Client: The target is a CENP-V/GFA domain-containing protein from Pleosporales.

Target sequence: MASPDFKPLTGHCICNTITYTLTARPLITHCCHCTYCQAETGSAFGLNTLIESYNFSITSTAQPLLANRPSPSAPDGSKHLVAYCPNKNCNTDIYSHYEANMTMVFVKAGSLDAESRKRVSPDVHIFASSKVPWMNLSGEAERGVKVYDHFYEHEDVWSTESLERRTKLRTWRAQQKVVGEDV

Starting minibinder: MVTAEEFLHHFVMAYISSDDDSDGDEEVFNELVRVASDYFRKNPNGNAEELRERFQEVIRRFL

Modelled complex:
């Protein structure tokens, strides 16, 4: 599960009430330029680093609250569960989940601490068709990072290691559902 | 209003989260990405319901 050679990534909400750790290299980091992510972040893009729940831990005694904040454009009944700081003077969004799947964590990379942020960069840019016009992504190709008008095929972007980990996660989650359904 | 782009955003993030481990799911997803790319090329101000219908047609072919 956790890699013993990996220096953990750590982060927190603005007020430090919620702290967390990633104990393995992220599966992938998305820089998403869609209008939903722009609105959600109040910024030019959303930056989310994805990891398995078993490689993500809340390390504070306090736990985040969850709110359902799906795009109004999503199908009826869709879920985008956003975890945020319970301190009413903070409310920093920290991570999210899509649908009922709590086993994939979309960590909001802006909540990583400064040292950890230096170790995270986009693996891919998505929904660049809606990128703000004043942002220039030409240097991303020099870093070997692909830019998509909308979205990608997994084999084109995910590393071999990350693809194997995704398969393991899906198998593990299916086994948890069988066990959970029996109880 | 409901936009095709924001619909697609939610759809692909839900797929990444999906717990179905069949090999056919990846083939379906890749086809949906291709369908969406073609749709946006032809319909830059497209409608979320129309894209959803296109997706359901593709999904039915794999079922």
């Amino acid at each position: 599960m956790a890699s013993p050679d990996f220096k953990p990534l750590t982060g927190h909400c603005i007020c430090n009430t919620i702290t967390y750790t990633l104990t393995a290299r992220p599966l992938i980091t998305h820089c998403c330029h869609c209008t939903y992510c722009q609105a959600e972040t109040g910024s030019a893009f959303g930056l989310n680093t994805l990891i398995e729940s078993y490689n993500f831990s809340i390390t504070s005694t306090a736990q985040p609250l969850l709110a359902n904040r799906p795009s109004p454009s999503a199908p009826d009944g869709s879920k985008h569960l956003v975890a945020y700081c319970p301190n009413k003077n903070c409310n920093t969004d920290i991570y999210s989940h899509y649908e009922a799947n709590m086993t994939m964590v979309f960590v909001k990379a802006g909540s990583l601490d400064a040292e950890s942020r230096k170790r995270v960069s986009p693996d891919v840019h998505i929904f660049a068709s809606s990128k703000v016009p004043w942002m220039n992504l030409s240097g991303e190709a020099e870093r070997g990072v692909k830019v998509y008008d909308h979205f990608y095929e997994h084999e084109d972007v995910w590393s071999t290691e990350s693809l194997e980990r995704r398969t393991k996660l899906r198998t593990w989650r299916a086994q948890q559902k069988v066990v959970g359904e029996d109880v | 209003m409901v936009t095709a782009e924001e619909f697609l955003h939610h759809f692909v993030m839900a797929y990444i989260s999906s717990d179905d481990d069949s090999d056919g799911d990846e083939e379906v997803f890749n086809e949906l990405v291709r369908v969406a790319s073609d749709y946006f090329r032809k319909n830059p101000n497209g409608n979320a319901e129309e894209l959803r219908e296109r997706f359901q047609e593709v999904i039915r072919r794999f079922l």

Consultant: Every structure and every shift in binding discussed here is a computational prediction, with no measurement to confirm it.

Client: What does M13L/A14S do to the binder in the first round?

Consultant: Predicted binding is about the same, so the starting design remains the parent, the design that edits are made on and judged against. In helix 1, Leu13 keeps methionine's contacts with target Tyr98 and Phe106 but loses His30. Ser14 forms a hydrogen bond to target Glu99, which alanine only grazes, while binder His10 loses its bond to that residue. These changes may offset each other.

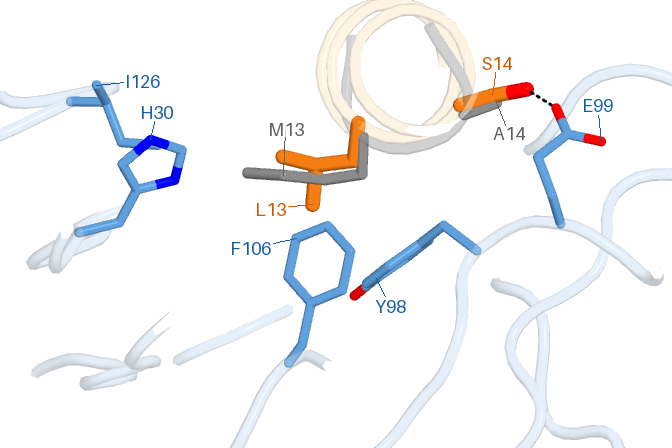
M13L/A14S, with old side chains in gray, new ones in orange, and target His30, Tyr98, Glu99 and Phe106 in blue. In every panel, a dashed line is a polar contact in that particular model; the text counts only contacts that most of the models share.

Client: And M13V/R52Q?

Consultant: No real change is expected, and the parent stays. The short Val13 reaches only target Tyr98, but binder Ile16 picks up the contact with target Phe106, perhaps compensating. Position 52, in helix 3, has no lasting target contact before or after.

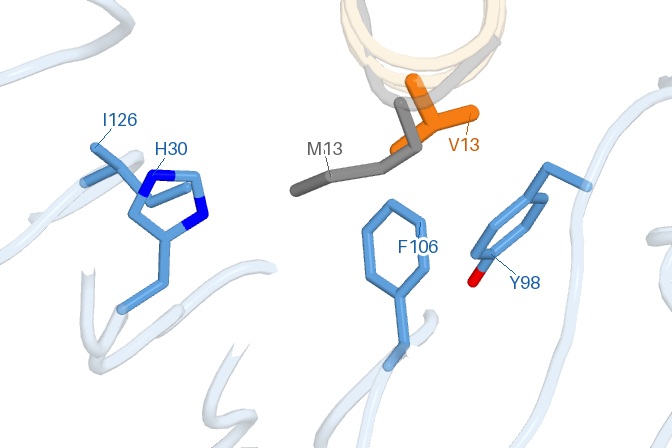
M13V beside target His30, Tyr98, Phe106 and Ile126.

Client: What about M1K/V12F?

Consultant: The pair is predicted to be neutral and is not kept. Phe12, in helix 1, retains valine's contact with target Phe151 but loses Phe127, so the extra bulk finds no new partner. At the binder's N-terminus, Lys1 gives up only a faint touch on target Ser73.

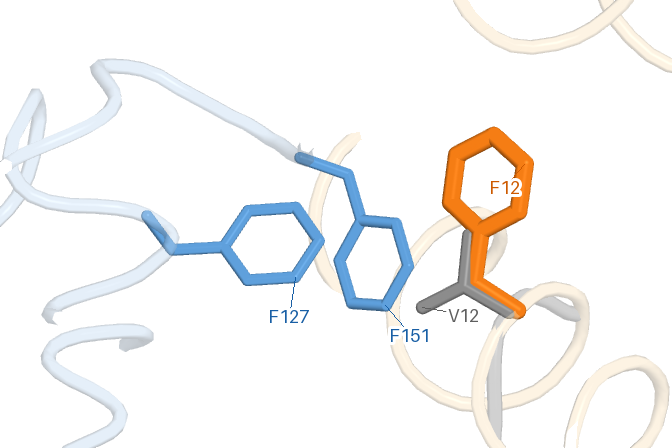
V12F with target Phe127 and Phe151.

Client: How does T3Y/E26N fare?

Consultant: It is expected neither to help nor to hurt, so the parent stands. Binder position 3 bonds to target Ser73 through its backbone, which tyrosine does too. In helix 2, Asn26 loses glutamate's hydrogen bond to target His154 and salt bridge with Arg166, suggesting that these are dispensable in this setting.

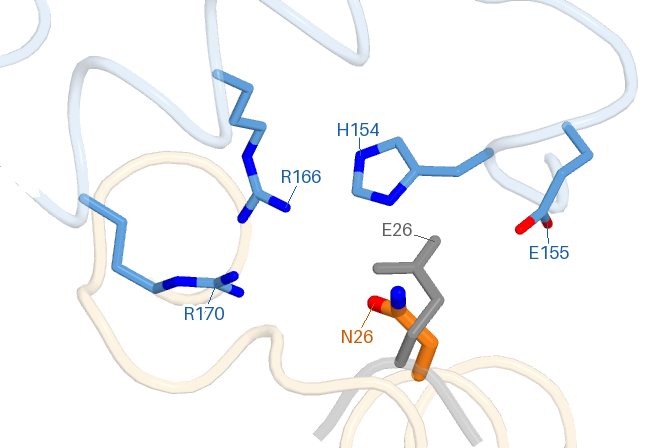
E26N near target His154, Glu155, Arg166 and Arg170.

Client: What happens with L8M?

Consultant: Predicted binding holds level, and the edit is set aside. Met8, in helix 1, rests against target Phe127 as leucine does and also reaches His150, without evident benefit.

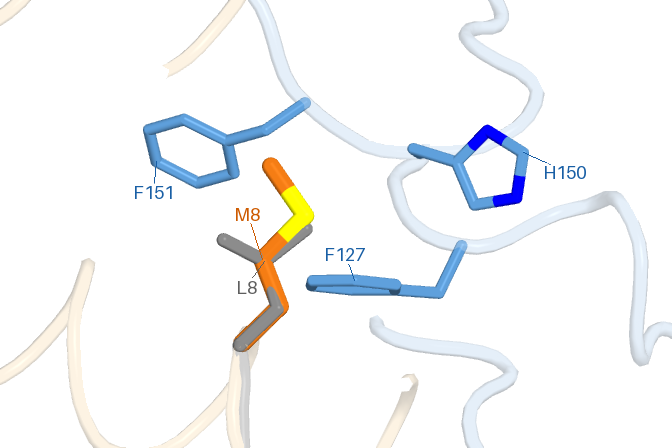
L8M alongside target Phe127, His150 and Phe151.

Client: And S17A/L63Q?

Consultant: This is predicted to improve binding, and it becomes the parent. At the end of helix 1, Ala17 keeps the backbone hydrogen bond to target Asn101 but now leans on Phe106 instead. A methyl group plausibly suits that aromatic surface better than a hydroxyl. Nearby, binder Asp19 gains a hydrogen bond to target Thr103 and loses its salt bridge with Lys177. The binder's C-terminal residue 63 makes no lasting target contact either way, so S17A is the likelier cause, though neither edit appears alone.

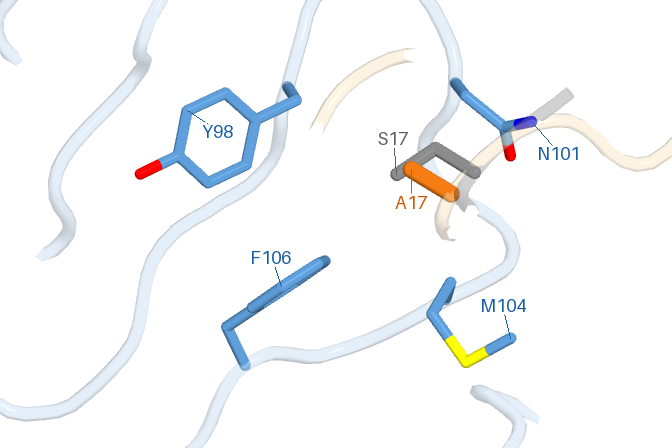
S17A among target Tyr98, Asn101, Met104 and Phe106.

Client: What does I16T do?

Consultant: It brings a predicted gain and is carried forward. Ile16, in helix 1, lies against target Phe151, His154 and Trp158. Threonine gives up Phe151, keeps the other contacts, and adds a hydrogen bond to His154 and a backbone bond to target Arg166. It is branched like isoleucine but carries a hydroxyl, which probably suits a site where a polar histidine sits among greasy rings.

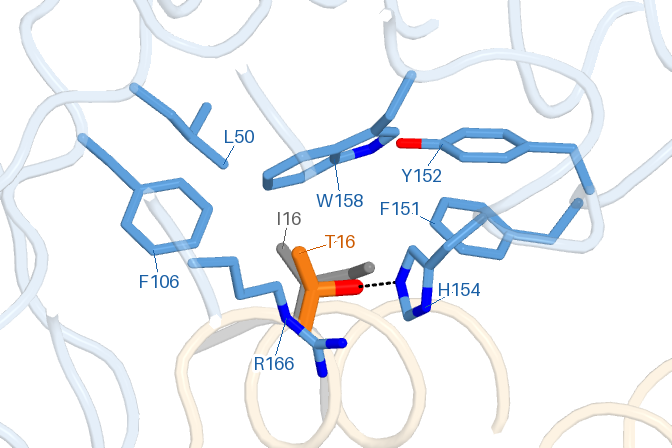
I16T with target Phe151, His154, Trp158 and Arg166.

Client: How about H10M/D19E?

Consultant: The prediction is essentially unchanged, and neither edit is kept. In helix 1, Met10 stays on target Tyr98 but trades Pro72, Ser73 and His80 for Tyr36 and Ser71. In the following loop, Glu19 preserves aspartate's salt bridge with target Arg173 and also reaches Asn101, Met102 and Thr103. More contacts need not mean tighter predicted binding.

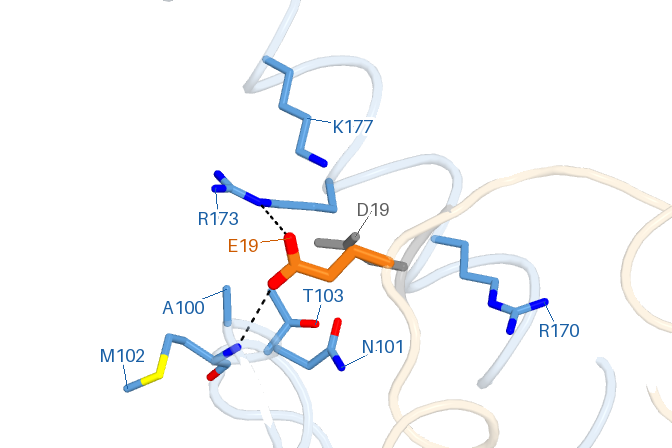
D19E near target Asn101, Met102, Thr103 and Arg173.

Client: What comes of Y15F?

Consultant: Neither a gain nor a loss is predicted, so Tyr15 stays in helix 1. Phenylalanine keeps the backbone bond to target Arg166 and adds contact with His154. The tyrosine hydroxyl seems to contribute little.

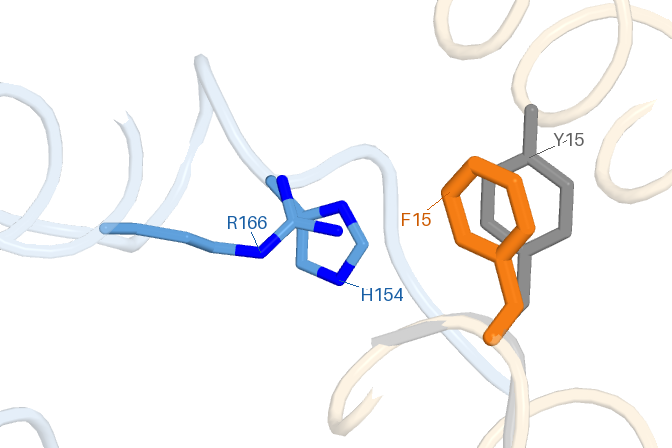
Y15F beside target His154 and Arg166.

Client: And H9Q/R52W?

Consultant: It is expected to bind about as well as the parent, which stays. In helix 1, Gln9 reproduces histidine's contacts with target Cys34 and Phe127 and its hydrogen bond to Tyr98, so an amide can apparently stand in for the ring. Trp52 loses the salt bridge that Arg52 makes with target Asp76 in this parent, at no evident net cost.

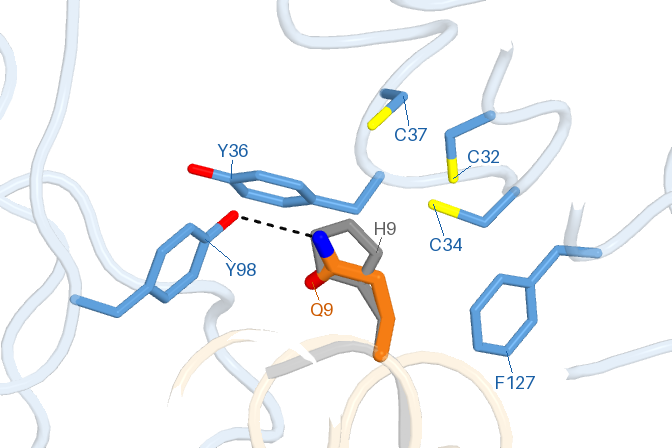
H9Q with target Cys34, Tyr36, Tyr98 and Phe127.

Client: What does the round with D19T/D21N show?

Consultant: That design is predicted to bind more tightly and becomes the parent. Both edits lie in the loop between helices 1 and 2. Thr19 gives up the salt bridge with target Arg173 but still touches that residue, and settles against Thr103, Leu169 and Arg170 too. Where Asp21 simply rests on target Arg170, Asn21 forms backbone and side-chain hydrogen bonds to it. Close fit may matter more here than negative charge, despite the arginines, but the credit cannot be divided between the edits.

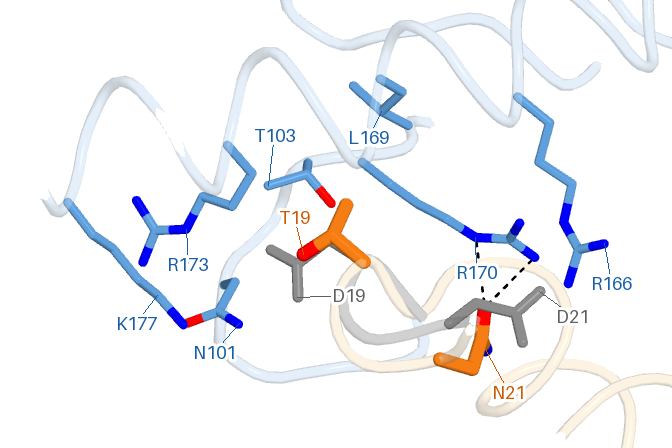
D19T/D21N among target Thr103, Leu169, Arg170 and Arg173.

Client: What about M1Y?

Consultant: It leaves predicted binding where it is and is not adopted. Neither residue at the binder's N-terminus holds a contact with the target.

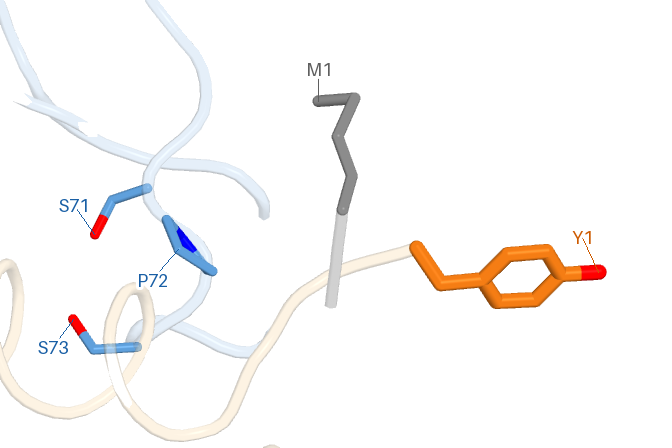
M1Y shown with target Ser71, Pro72 and Ser73.

Client: And F29N?

Consultant: A large loss is predicted, so the parent stays. Phe29, in helix 2, lies against target Phe151 and His154, whereas asparagine touches only His154. A small polar amide probably cannot replace the ring's broad nonpolar surface against Phe151. Binder Met13 gains contact with that target residue, but this does not rescue the design.

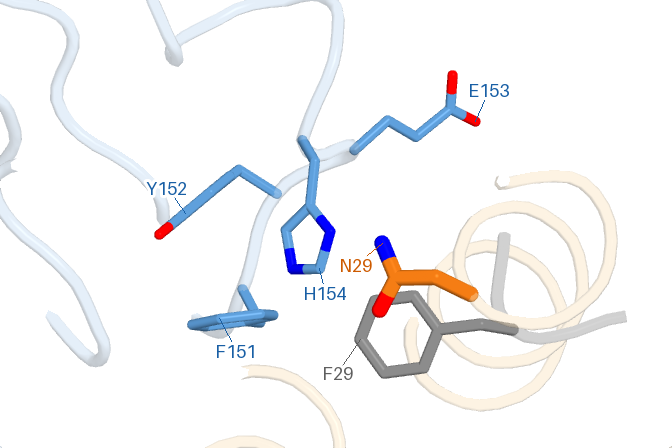
F29N beside target Phe151, Tyr152, Glu153 and His154.

Client: How does V12A/A14S fare?

Consultant: Little difference is expected, and the pair is dropped. Ala12 keeps target Phe151 but loses Phe127, while Ser14 turns a glancing touch on target Tyr98 into a hydrogen bond to its backbone. Together with the earlier Phe12, this suggests that binder position 12 tolerates a range of sizes, although both variants come with another edit.

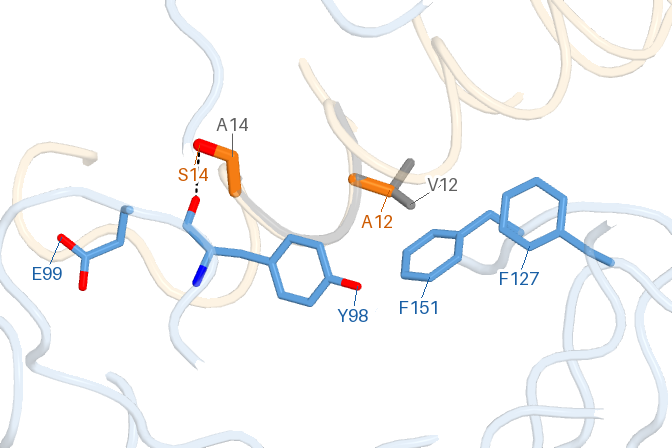
V12A/A14S with target Tyr98, Glu99, Phe127 and Phe151.

Client: What does F7I/D20S do?

Consultant: It is predicted to impair binding severely and is not kept. Ile7, in helix 1, touches target Ser73, where the parent's Phe7 has no lasting target contact. In the loop, Ser20 loses aspartate's salt bridge with target Lys177, and binder Thr19 slips off target Thr103. The lost charge pair is a plausible cause, but replacing Phe7 could also disturb the binder's own fold, and this round cannot separate the two.

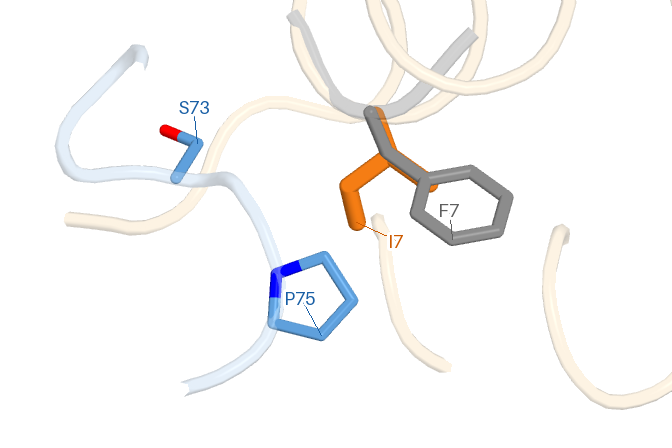
F7I near target Ser73 and Pro75.

Client: What happens with E26Y?

Consultant: This edit is expected to hurt, so Glu26 stays. Tyrosine lies against target His154 and Arg166 and hydrogen bonds to the arginine, replacing glutamate's salt bridge and its bond to His154. Binder Asn21 also loses a hydrogen bond to target Arg170. Since Asn26 is tolerated in the starting design alongside T3Y, lost charge alone is a weak explanation; the bulky ring may instead unsettle neighboring contacts.

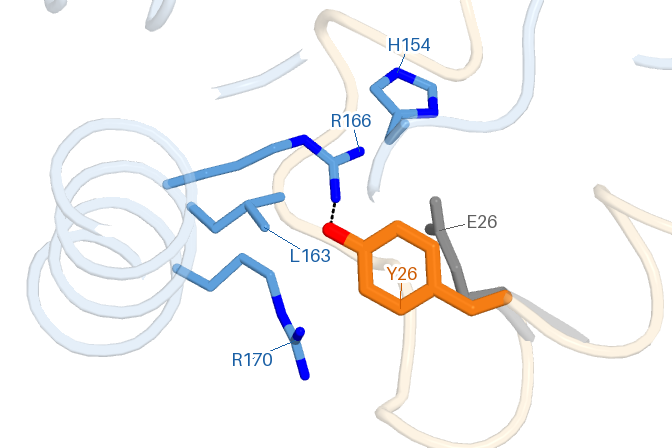
E26Y with target His154, Leu163, Arg166 and Arg170.

Client: And T19Q/F29Y?

Consultant: The design is predicted to bind far more weakly, and the parent stands. Gln19 keeps target Arg170 and reaches Arg166 but leaves Thr103, Leu169 and Arg173, and binder Asn21 again loses a bond to target Arg170. Tyr29 retains the ring contacts with target Phe151 and His154 and adds a hydrogen bond to the backbone of Tyr152. The contacts point toward a poorer loop fit, yet burying the tyrosine hydroxyl could also be costly, so neither edit can take the blame alone.

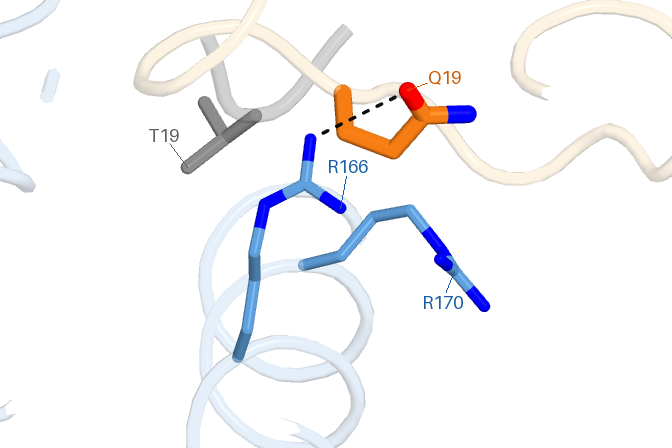
T19Q with target Arg166 and Arg170, the old binder laid onto the new pose.

Client: Which design comes out best overall?

Consultant: The one carrying I16T/S17A/D19T/D21N/L63Q. It is predicted to bind far more tightly than the starting design, and its interface is modelled with confidence.

Its sequence: MVTAEEFLHHFVMAYTASTDNSDGDEEVFNELVRVASDYFRKNPNGNAEELRERFQEVIRRFQ

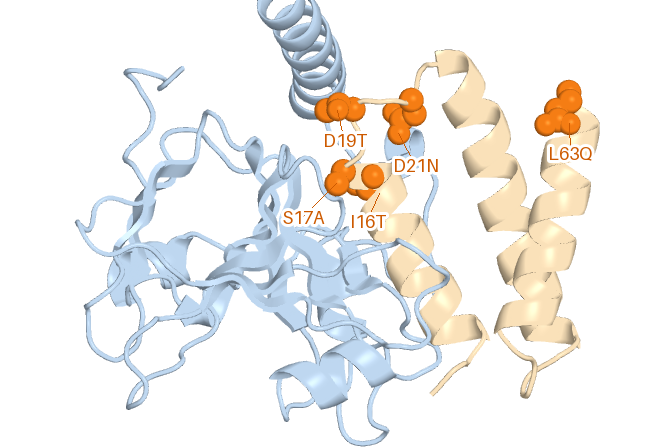
The whole final complex, with the target in pale blue, the binder in pale orange and side chains that differ from the start as orange spheres.

Client: So what does this target want from a binder?

Consultant: The predictions favor nonpolar contact with its aromatic residues, edged with well-placed hydrogen bonds. Binder Leu8, His9, Val12 and Met13 cover target Tyr98, Phe106, Phe127 and Phe151, and the substitutions tried there make little difference. Binder Glu5 bonds to target Thr35 and Ser130, and binder Arg34 pairs with target Glu153, though no round tests either. The clearest preference is for binder Phe29 against target Phe151 and His154.

The predicted gains cluster at the end of helix 1 and in the following loop, where compact side chains are favored. Thr16 offers a hydroxyl beside target His154 and is the only gain isolated by a single edit. From paired edits, the predictions favor Ala17 against target Met104 and Phe106, and neutral Thr19 and Asn21 around target Arg170.

They also favor keeping binder Glu26 opposite target Arg166 and, less certainly, binder Phe7 and Asp20, the latter facing target Lys177. They argue against a small polar residue at binder position 29, a bulky ring at 26, and the combinations F7I/D20S and T19Q/F29Y.